# Substitutions in a minibinder against a sucrose phosphatase-like protein

The target is the sucrose phosphatase-like domain-containing protein from Verrucomicrobiae.

Target sequence: MNLAFDIDDTITAKPDLFAGLSSALGVKKVLIVSSRGNSEESRRLTLAELENYGIRHSGLYLLEDGQEARNRCPHLDLNWYKKYLWQKVEICQREKIDVVFEDDEKVIALFHRFAPEILVMQVRQGRGDRP

Starting binder sequence: SEEEEERPERIARLLMRLKRRVSRGGLGPDDKKELAAILKRAIERVRRRIASGELSPAYARYIEAMESLVEEIEAKL

Computed backbone of the complex, before any changes:
């Protein structure tokens, strides 16, 4: 049983809920998959924040920015920003994620289109407020 | 076809584990309300996608499991 959580406007909106879900009996893998910067400092600060929230996790994926990362996206019809976000779908499929918690409608639409087998749970708080 | 049925059943078992967490009182009332709201949105999306043909009817098992979990949450509020 494998879960993936977004951070901003997902974990941060209801940290106690996601801490509880991360420790639920029979949850074997909890991946954190986030569009925060992927620098060493961003990773260190993000890991500290997850620890402060009490999130029990199996690993942290920070999305890679830039042209080379976007070139790995096989979907040529996606715009520049959606090619970047598509990395969340690729990671979750490769890692055999069953359920994703997400706030961003653009990300949810990518999961519906490219990974219909993954159950997406929308956290209400990110209703198009993000660019 | 059997692979399609296995996937919904595996996810339904995941949802039943969450039901057990809720039943044991590990979540506060505001967290229970938020989880119920999240599940209701997911139920509606799965229903629409089955009706449109985007998902096979085998995914109705997700709806059943999520409805059972919502009922449990709301009974405990």

Every structure and binding outcome here is computed, and none has been measured.

## R45F

Q: Binder R45, in helix 2, forms a salt bridge with target E105, hydrogen bonds to Q122 and rests against H112. How does R45F fare against the starting design?

A: It is predicted to fare worse, so the starting design remains the current lead. Phenylalanine keeps the contact with target H112 but cannot make either polar interaction, which may explain the cost in this setting.

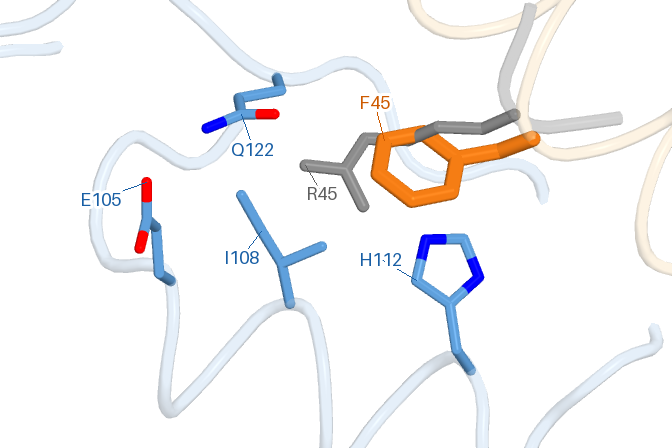
R45F beside target E105, H112 and Q122, with the old side chain gray, the new one orange and target residues blue. These views use one predicted model apiece and draw its polar contacts as dashes; a bond that most other predictions lack is treated as absent in the text.

## R17N

Q: Binder R17, in helix 1, only grazes target L25. Does R17N damage predicted binding?

A: It doesn't; modelled binding is about the same, and the substitution is not kept. Asparagine also just brushes target L25, so little seems to be at stake locally, although binder R10 loses its salt bridge to target D98.

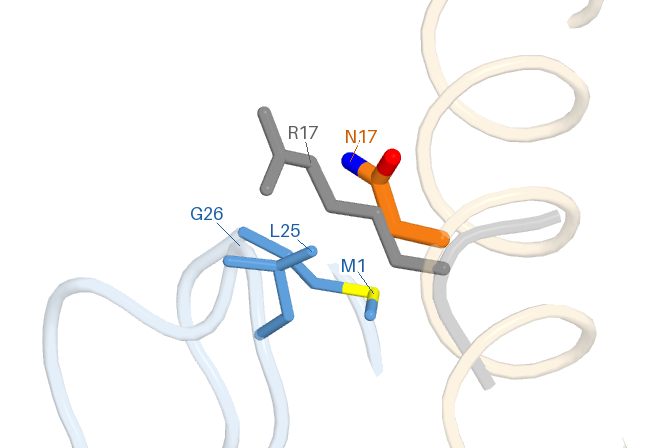
R17N near target M1, L25 and G26.

## D30S

Q: Binder D30, in helix 2, has no consistent contact with the target. Does D30S enhance predicted affinity over the current lead?

A: Yes, computed affinity is enhanced, and D30S is carried forward. Serine hydrogen bonds to K14 in a target loop. Its small hydroxyl probably finds a geometry that the aspartate did not, despite the latter's complementary charge.

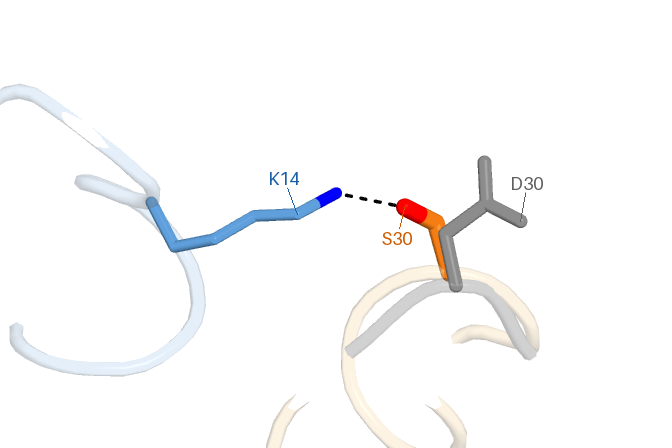
D30S beside target K14.

## L27F

Q: Binder L27, in the loop between helices 1 and 2, lightly touches target L17. If built, would the L27F candidate beat the current lead?

A: Most likely, yes, and by a wide predicted margin. L27F joins D30S in the current lead. The ring lies against L17 and G20 of a target helix. Glycine has no side chain, so it plausibly leaves a shallow surface that a flat ring covers better than leucine does.

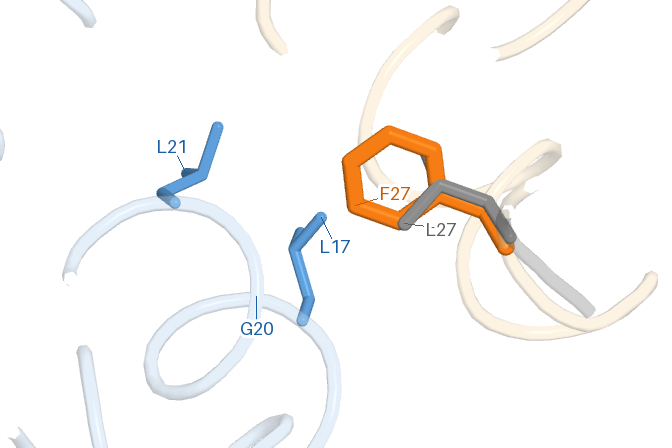
L27F beside target L17, G20 and L21.

## R7S

Q: Binder R7, in helix 1, lies against target loop residues D98 and E117 and forms a salt bridge with D98. What would you anticipate from R7S?

A: A steep decline in predicted binding, so R7 stays. Serine hydrogen bonds to the backbone of target E117, but the salt bridge goes, as do contacts made by binder I11, R17 and R21. This acidic patch appears to need a long, positive side chain.

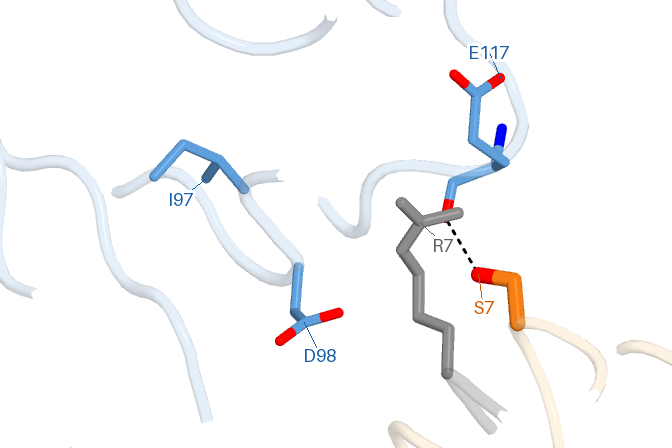
R7S near target I97, D98 and E117.

## K33R and I38F

Q: In binder helix 2, K33 makes no lasting target contact, while I38 nestles against target F101, M121 and V123. How does a candidate with K33R and I38F compare with the current lead?

A: It fares far worse in the prediction and is dropped. The binder cannot be placed reliably on the target, so there are no contacts to explain the result or to separate the two substitutions.

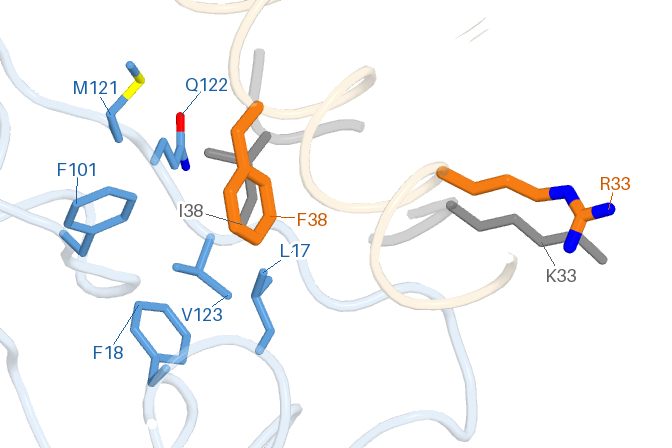
I38F and K33R, with target residues including F101, M121 and V123.

## I38F

Q: Does I38F alone, replacing the isoleucine that meets target F101, M121 and V123, damage modelled binding?

A: It does; predicted binding suffers badly even without K33R, and I38 is retained. The ring keeps target F101 and V123 and reaches L17 and F18, but leaves M121, while binder R45 loses its salt bridge to target E105. The extra bulk may shift how helix 2 sits, so reaching new neighbours need not mean a better fit.

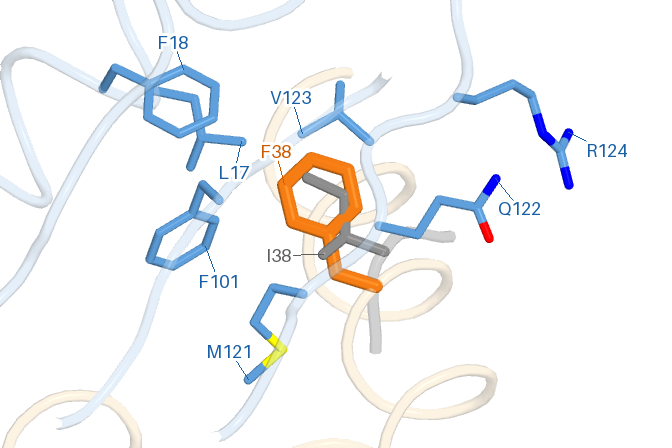
I38F among target L17, F18, F101, M121 and V123.

## D31F and I38V

Q: Binder D31, in helix 2, forms a salt bridge with target K14 and touches L17 and the similarly charged D16. Binder I38 meets target F101, M121 and V123. Do D31F and I38V together enhance predicted affinity?

A: No, computed affinity is greatly diminished, and neither is kept. Binder F31 lies against target L17, G20 and L21 but gives up the salt bridge, and the shorter V38 no longer reaches target V123. Either loss might outweigh relief from the charge repulsion.

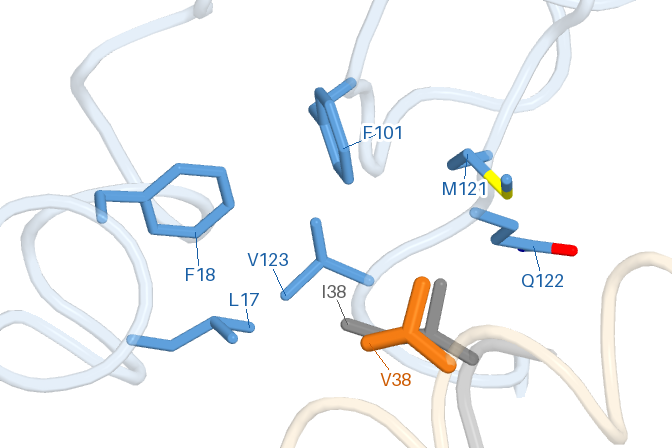
I38V near target F101, M121 and V123.

## R45F with D30S and L27F in place

Q: Binder R45 still pairs with target E105, hydrogen bonds to Q122 and touches H112. Would R45F, built into the current lead, beat it?

A: Probably not; they are predicted to be about even, and R45 stays. Phenylalanine again keeps only target H112, and binder I38 loses contact with target F101. Since the same substitution hurt the starting design, the value of arginine's polar contacts seems to depend on the rest of the interface.

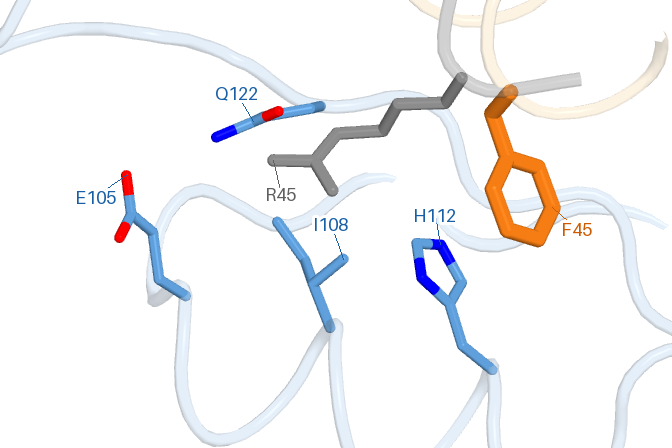
R45F beside target E105, I108, H112 and Q122.

## F27P and Y59M

Q: Binder F27 covers target L17 and G20, and binder Y59, in helix 3, skims target P116 and E117. What outcome would you expect from F27P with Y59M?

A: A large predicted decline, and the current lead stands. No trustworthy arrangement of the complex emerges. Proline removes the aromatic ring and restricts the loop backbone, which could be responsible, but Y59M may contribute too.

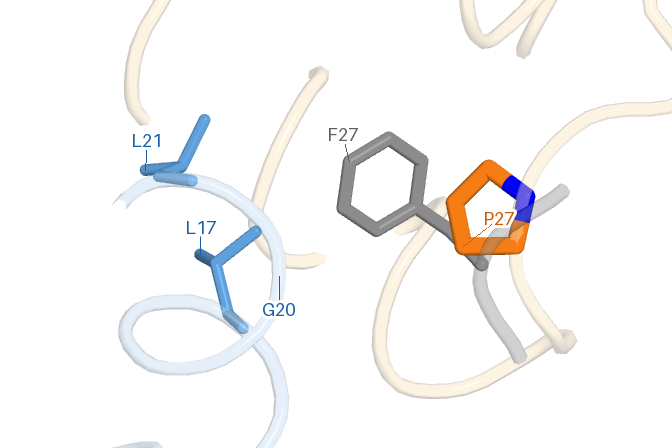
F27P, overlaid on the current lead's pose, near target L17, G20 and L21.

## L35E

Q: Binder L35, in helix 2, leans on target L17. How does L35E fare against the current lead?

A: It is predicted to fare much worse and is set aside. The binder's position on the target becomes uncertain. A likely reason is that a charged carboxylate is costly to shield from water beside a leucine, which offers it no polar partner.

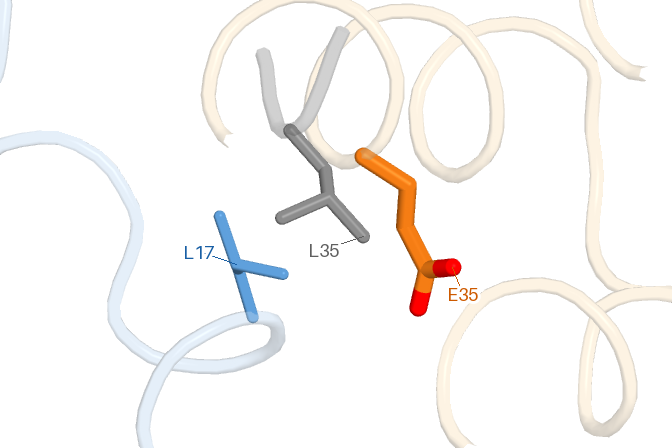
L35E, overlaid on the current lead's pose, beside target L17.

## F27N and Y59W

Q: Binder F27 rests on target L17 and G20, while binder Y59 hardly reaches target P116 and E117. Does combining F27N and Y59W harm predicted binding?

A: It does; modelled binding suffers severely, and both are discarded. There is no dependable bound structure to inspect. Polar asparagine probably suits the nonpolar patch poorly, although the bulkier tryptophan cannot be cleared of blame.

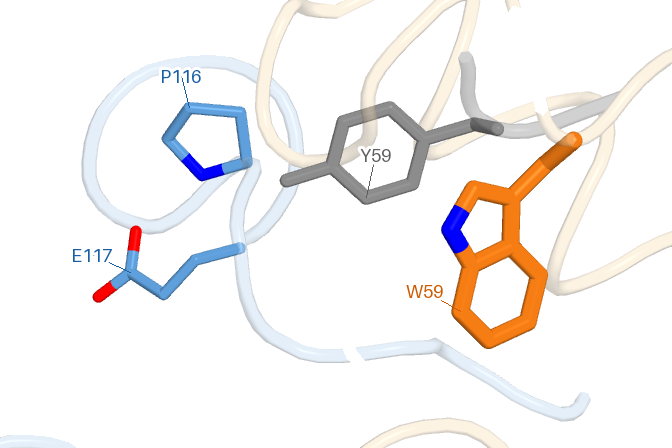
Y59W, overlaid on the current lead's pose, near target P116 and E117.

## R21K and R49Y

Q: Binder R21, in helix 1, touches target G20, and binder R49, in helix 2, touches target H112. Each also hydrogen bonds to its partner's backbone. Do R21K and R49Y raise predicted affinity?

A: No, expected affinity is diminished, so both arginines stay. Binder K21 meets target A24 instead, and binder Y49 still touches target H112, but neither keeps its hydrogen bond. Those losses may outweigh the new bonds from binder R7 to the backbone of target I97 and E117, though each substitution's share is unknown.

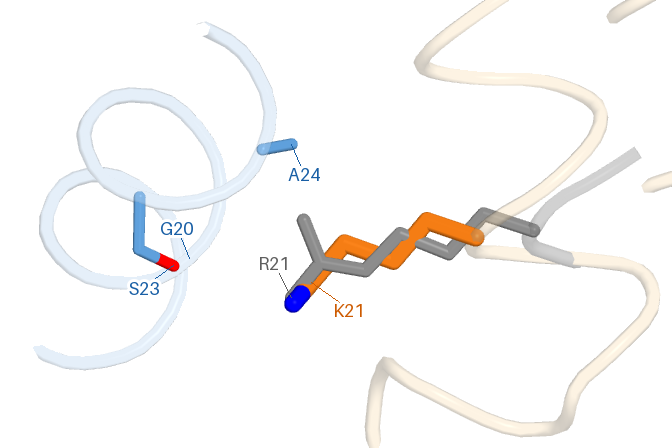
R21K near target G20, S23 and A24.

## F27W and S30I

Q: Binder F27 sits on target L17 and G20, and binder S30 hydrogen bonds to target K14. Would a candidate built with F27W and S30I beat the current lead?

A: Probably not; it is predicted to fall far short and is not adopted. Tryptophan keeps both contacts, adds target L21 and hydrogen bonds to the backbone of L17. Isoleucine, however, loses target K14, and binder R7, D31 and I38 each give up some packing. The missing hydroxyl, an oversized ring or both could be the cause.

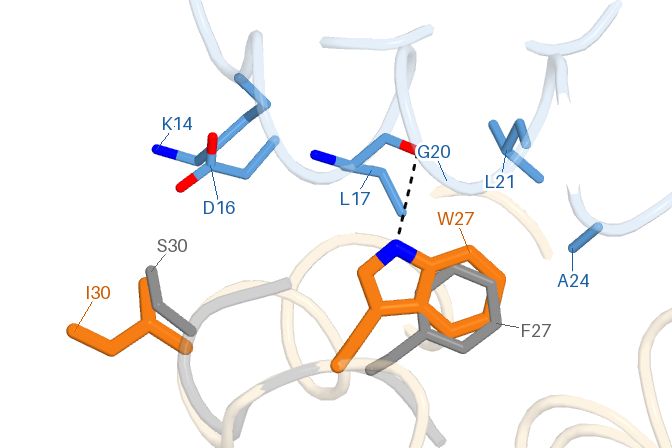
F27W and S30I near target K14, L17, G20 and L21.

## R7M

Q: Binder R7 contacts target E117 and pairs its charge with target D98. What would you anticipate from R7M?

A: A sharp decline in computed binding, leaving the current lead unchanged. Methionine makes only glancing contact with the two acidic residues, and binder R49 loses its hydrogen bond to target H112. Together with R7S, this suggests that neither length nor polarity alone can replace arginine's charged tip.

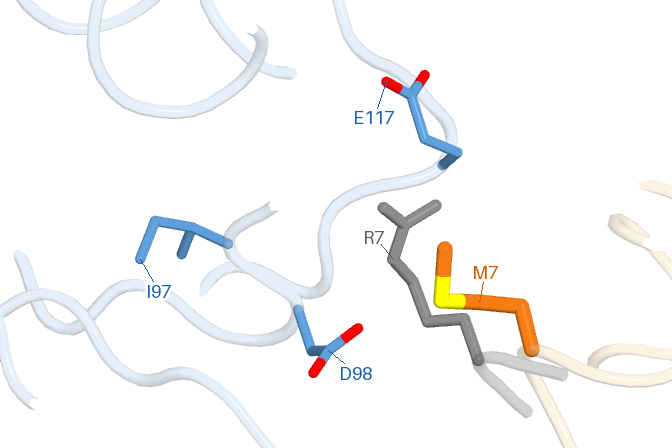
R7M near target I97, D98 and E117.

## F27G

Q: F27G removes the binder ring that lies over target L17 and G20. How does this candidate compare with the current lead?

A: It fares far worse in the prediction, so F27 is kept. Glycine makes no stable target contact, and the packing of helix 1 changes too, with binder I11 leaving target M1 and V99. This lone substitution supports the idea that the ring is an anchor, though added loop flexibility may also matter.

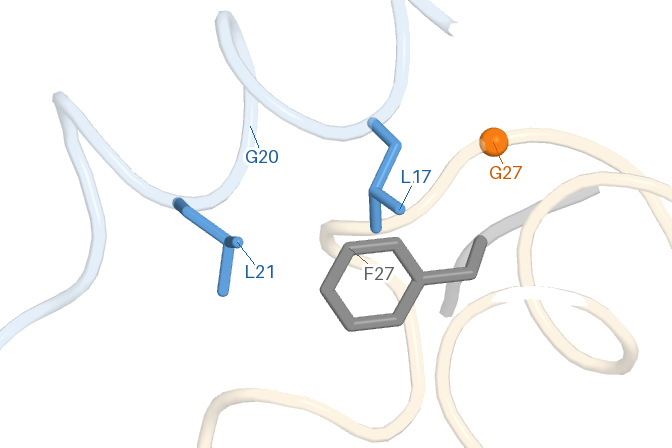
F27G beside target L17, G20 and L21.

## L14F and R17N

Q: In binder helix 1, L14 touches target M1, and R17 now rests against target L25. Do L14F and R17N damage predicted binding?

A: They don't; modelled binding improves, and both are carried forward. Binder F14 spans target strand residues M1 and L3 and loop residue V27. Binder N17 stays against target L25 and hydrogen bonds to its backbone. Broader nonpolar contact and the new bond may both help. R17N alone made little difference in the starting design, which hints at a role for F14, but neither is tested alone in this setting.

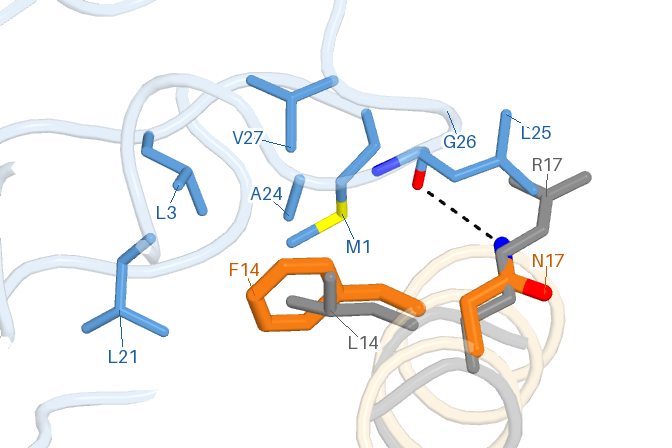
L14F and R17N near target M1, L3, L25 and V27.

## What this target wants from a binder

The best design overall carries L14F, R17N, L27F and D30S, and is predicted to bind far better than the starting design, with a confidently modelled interface.

Final binder sequence: SEEEEERPERIARFLMNLKRRVSRGGFGPSDKKELAAILKRAIERVRRRIASGELSPAYARYIEAMESLVEEIEAKL

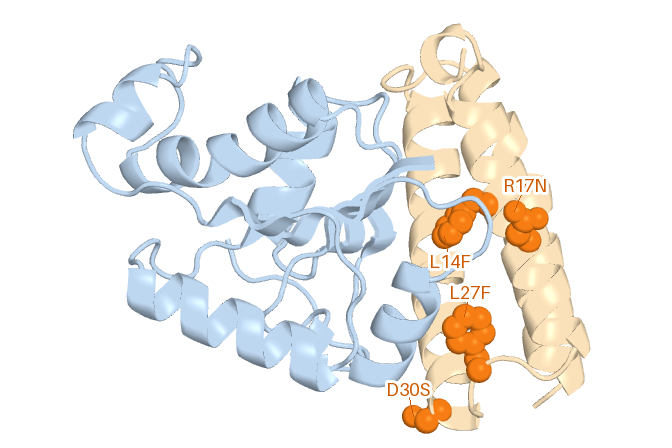
The whole final complex, with the target pale blue, the binder pale orange and side chains that differ from the start as orange spheres.

The predictions most clearly favor phenylalanine at binder position 27, over target L17 and G20, and arginine at position 7, against target D98 and E117. In binder helix 2, they favor a small hydrogen-bonding serine at 30 for target K14, nonpolar leucine at 35 for target L17, and medium-sized isoleucine at 38 for target F101, M121 and V123.

With evidence only from paired substitutions, they also favor binder F14 with N17 near target M1, L3, L25 and V27, and binder R21 with R49 for hydrogen bonds to the target backbone. Arginine at binder position 45 is preferred to phenylalanine in the starting design, but the two are about even once S30 and F27 are present.

The predictions argue against removing the binder's charge at 7, stripping the ring from 27, placing an acid at 35 or enlarging 38 to phenylalanine. They favor added aromatic bulk only at particular sites, apparently where the target has room for it without disturbing the contacts already made.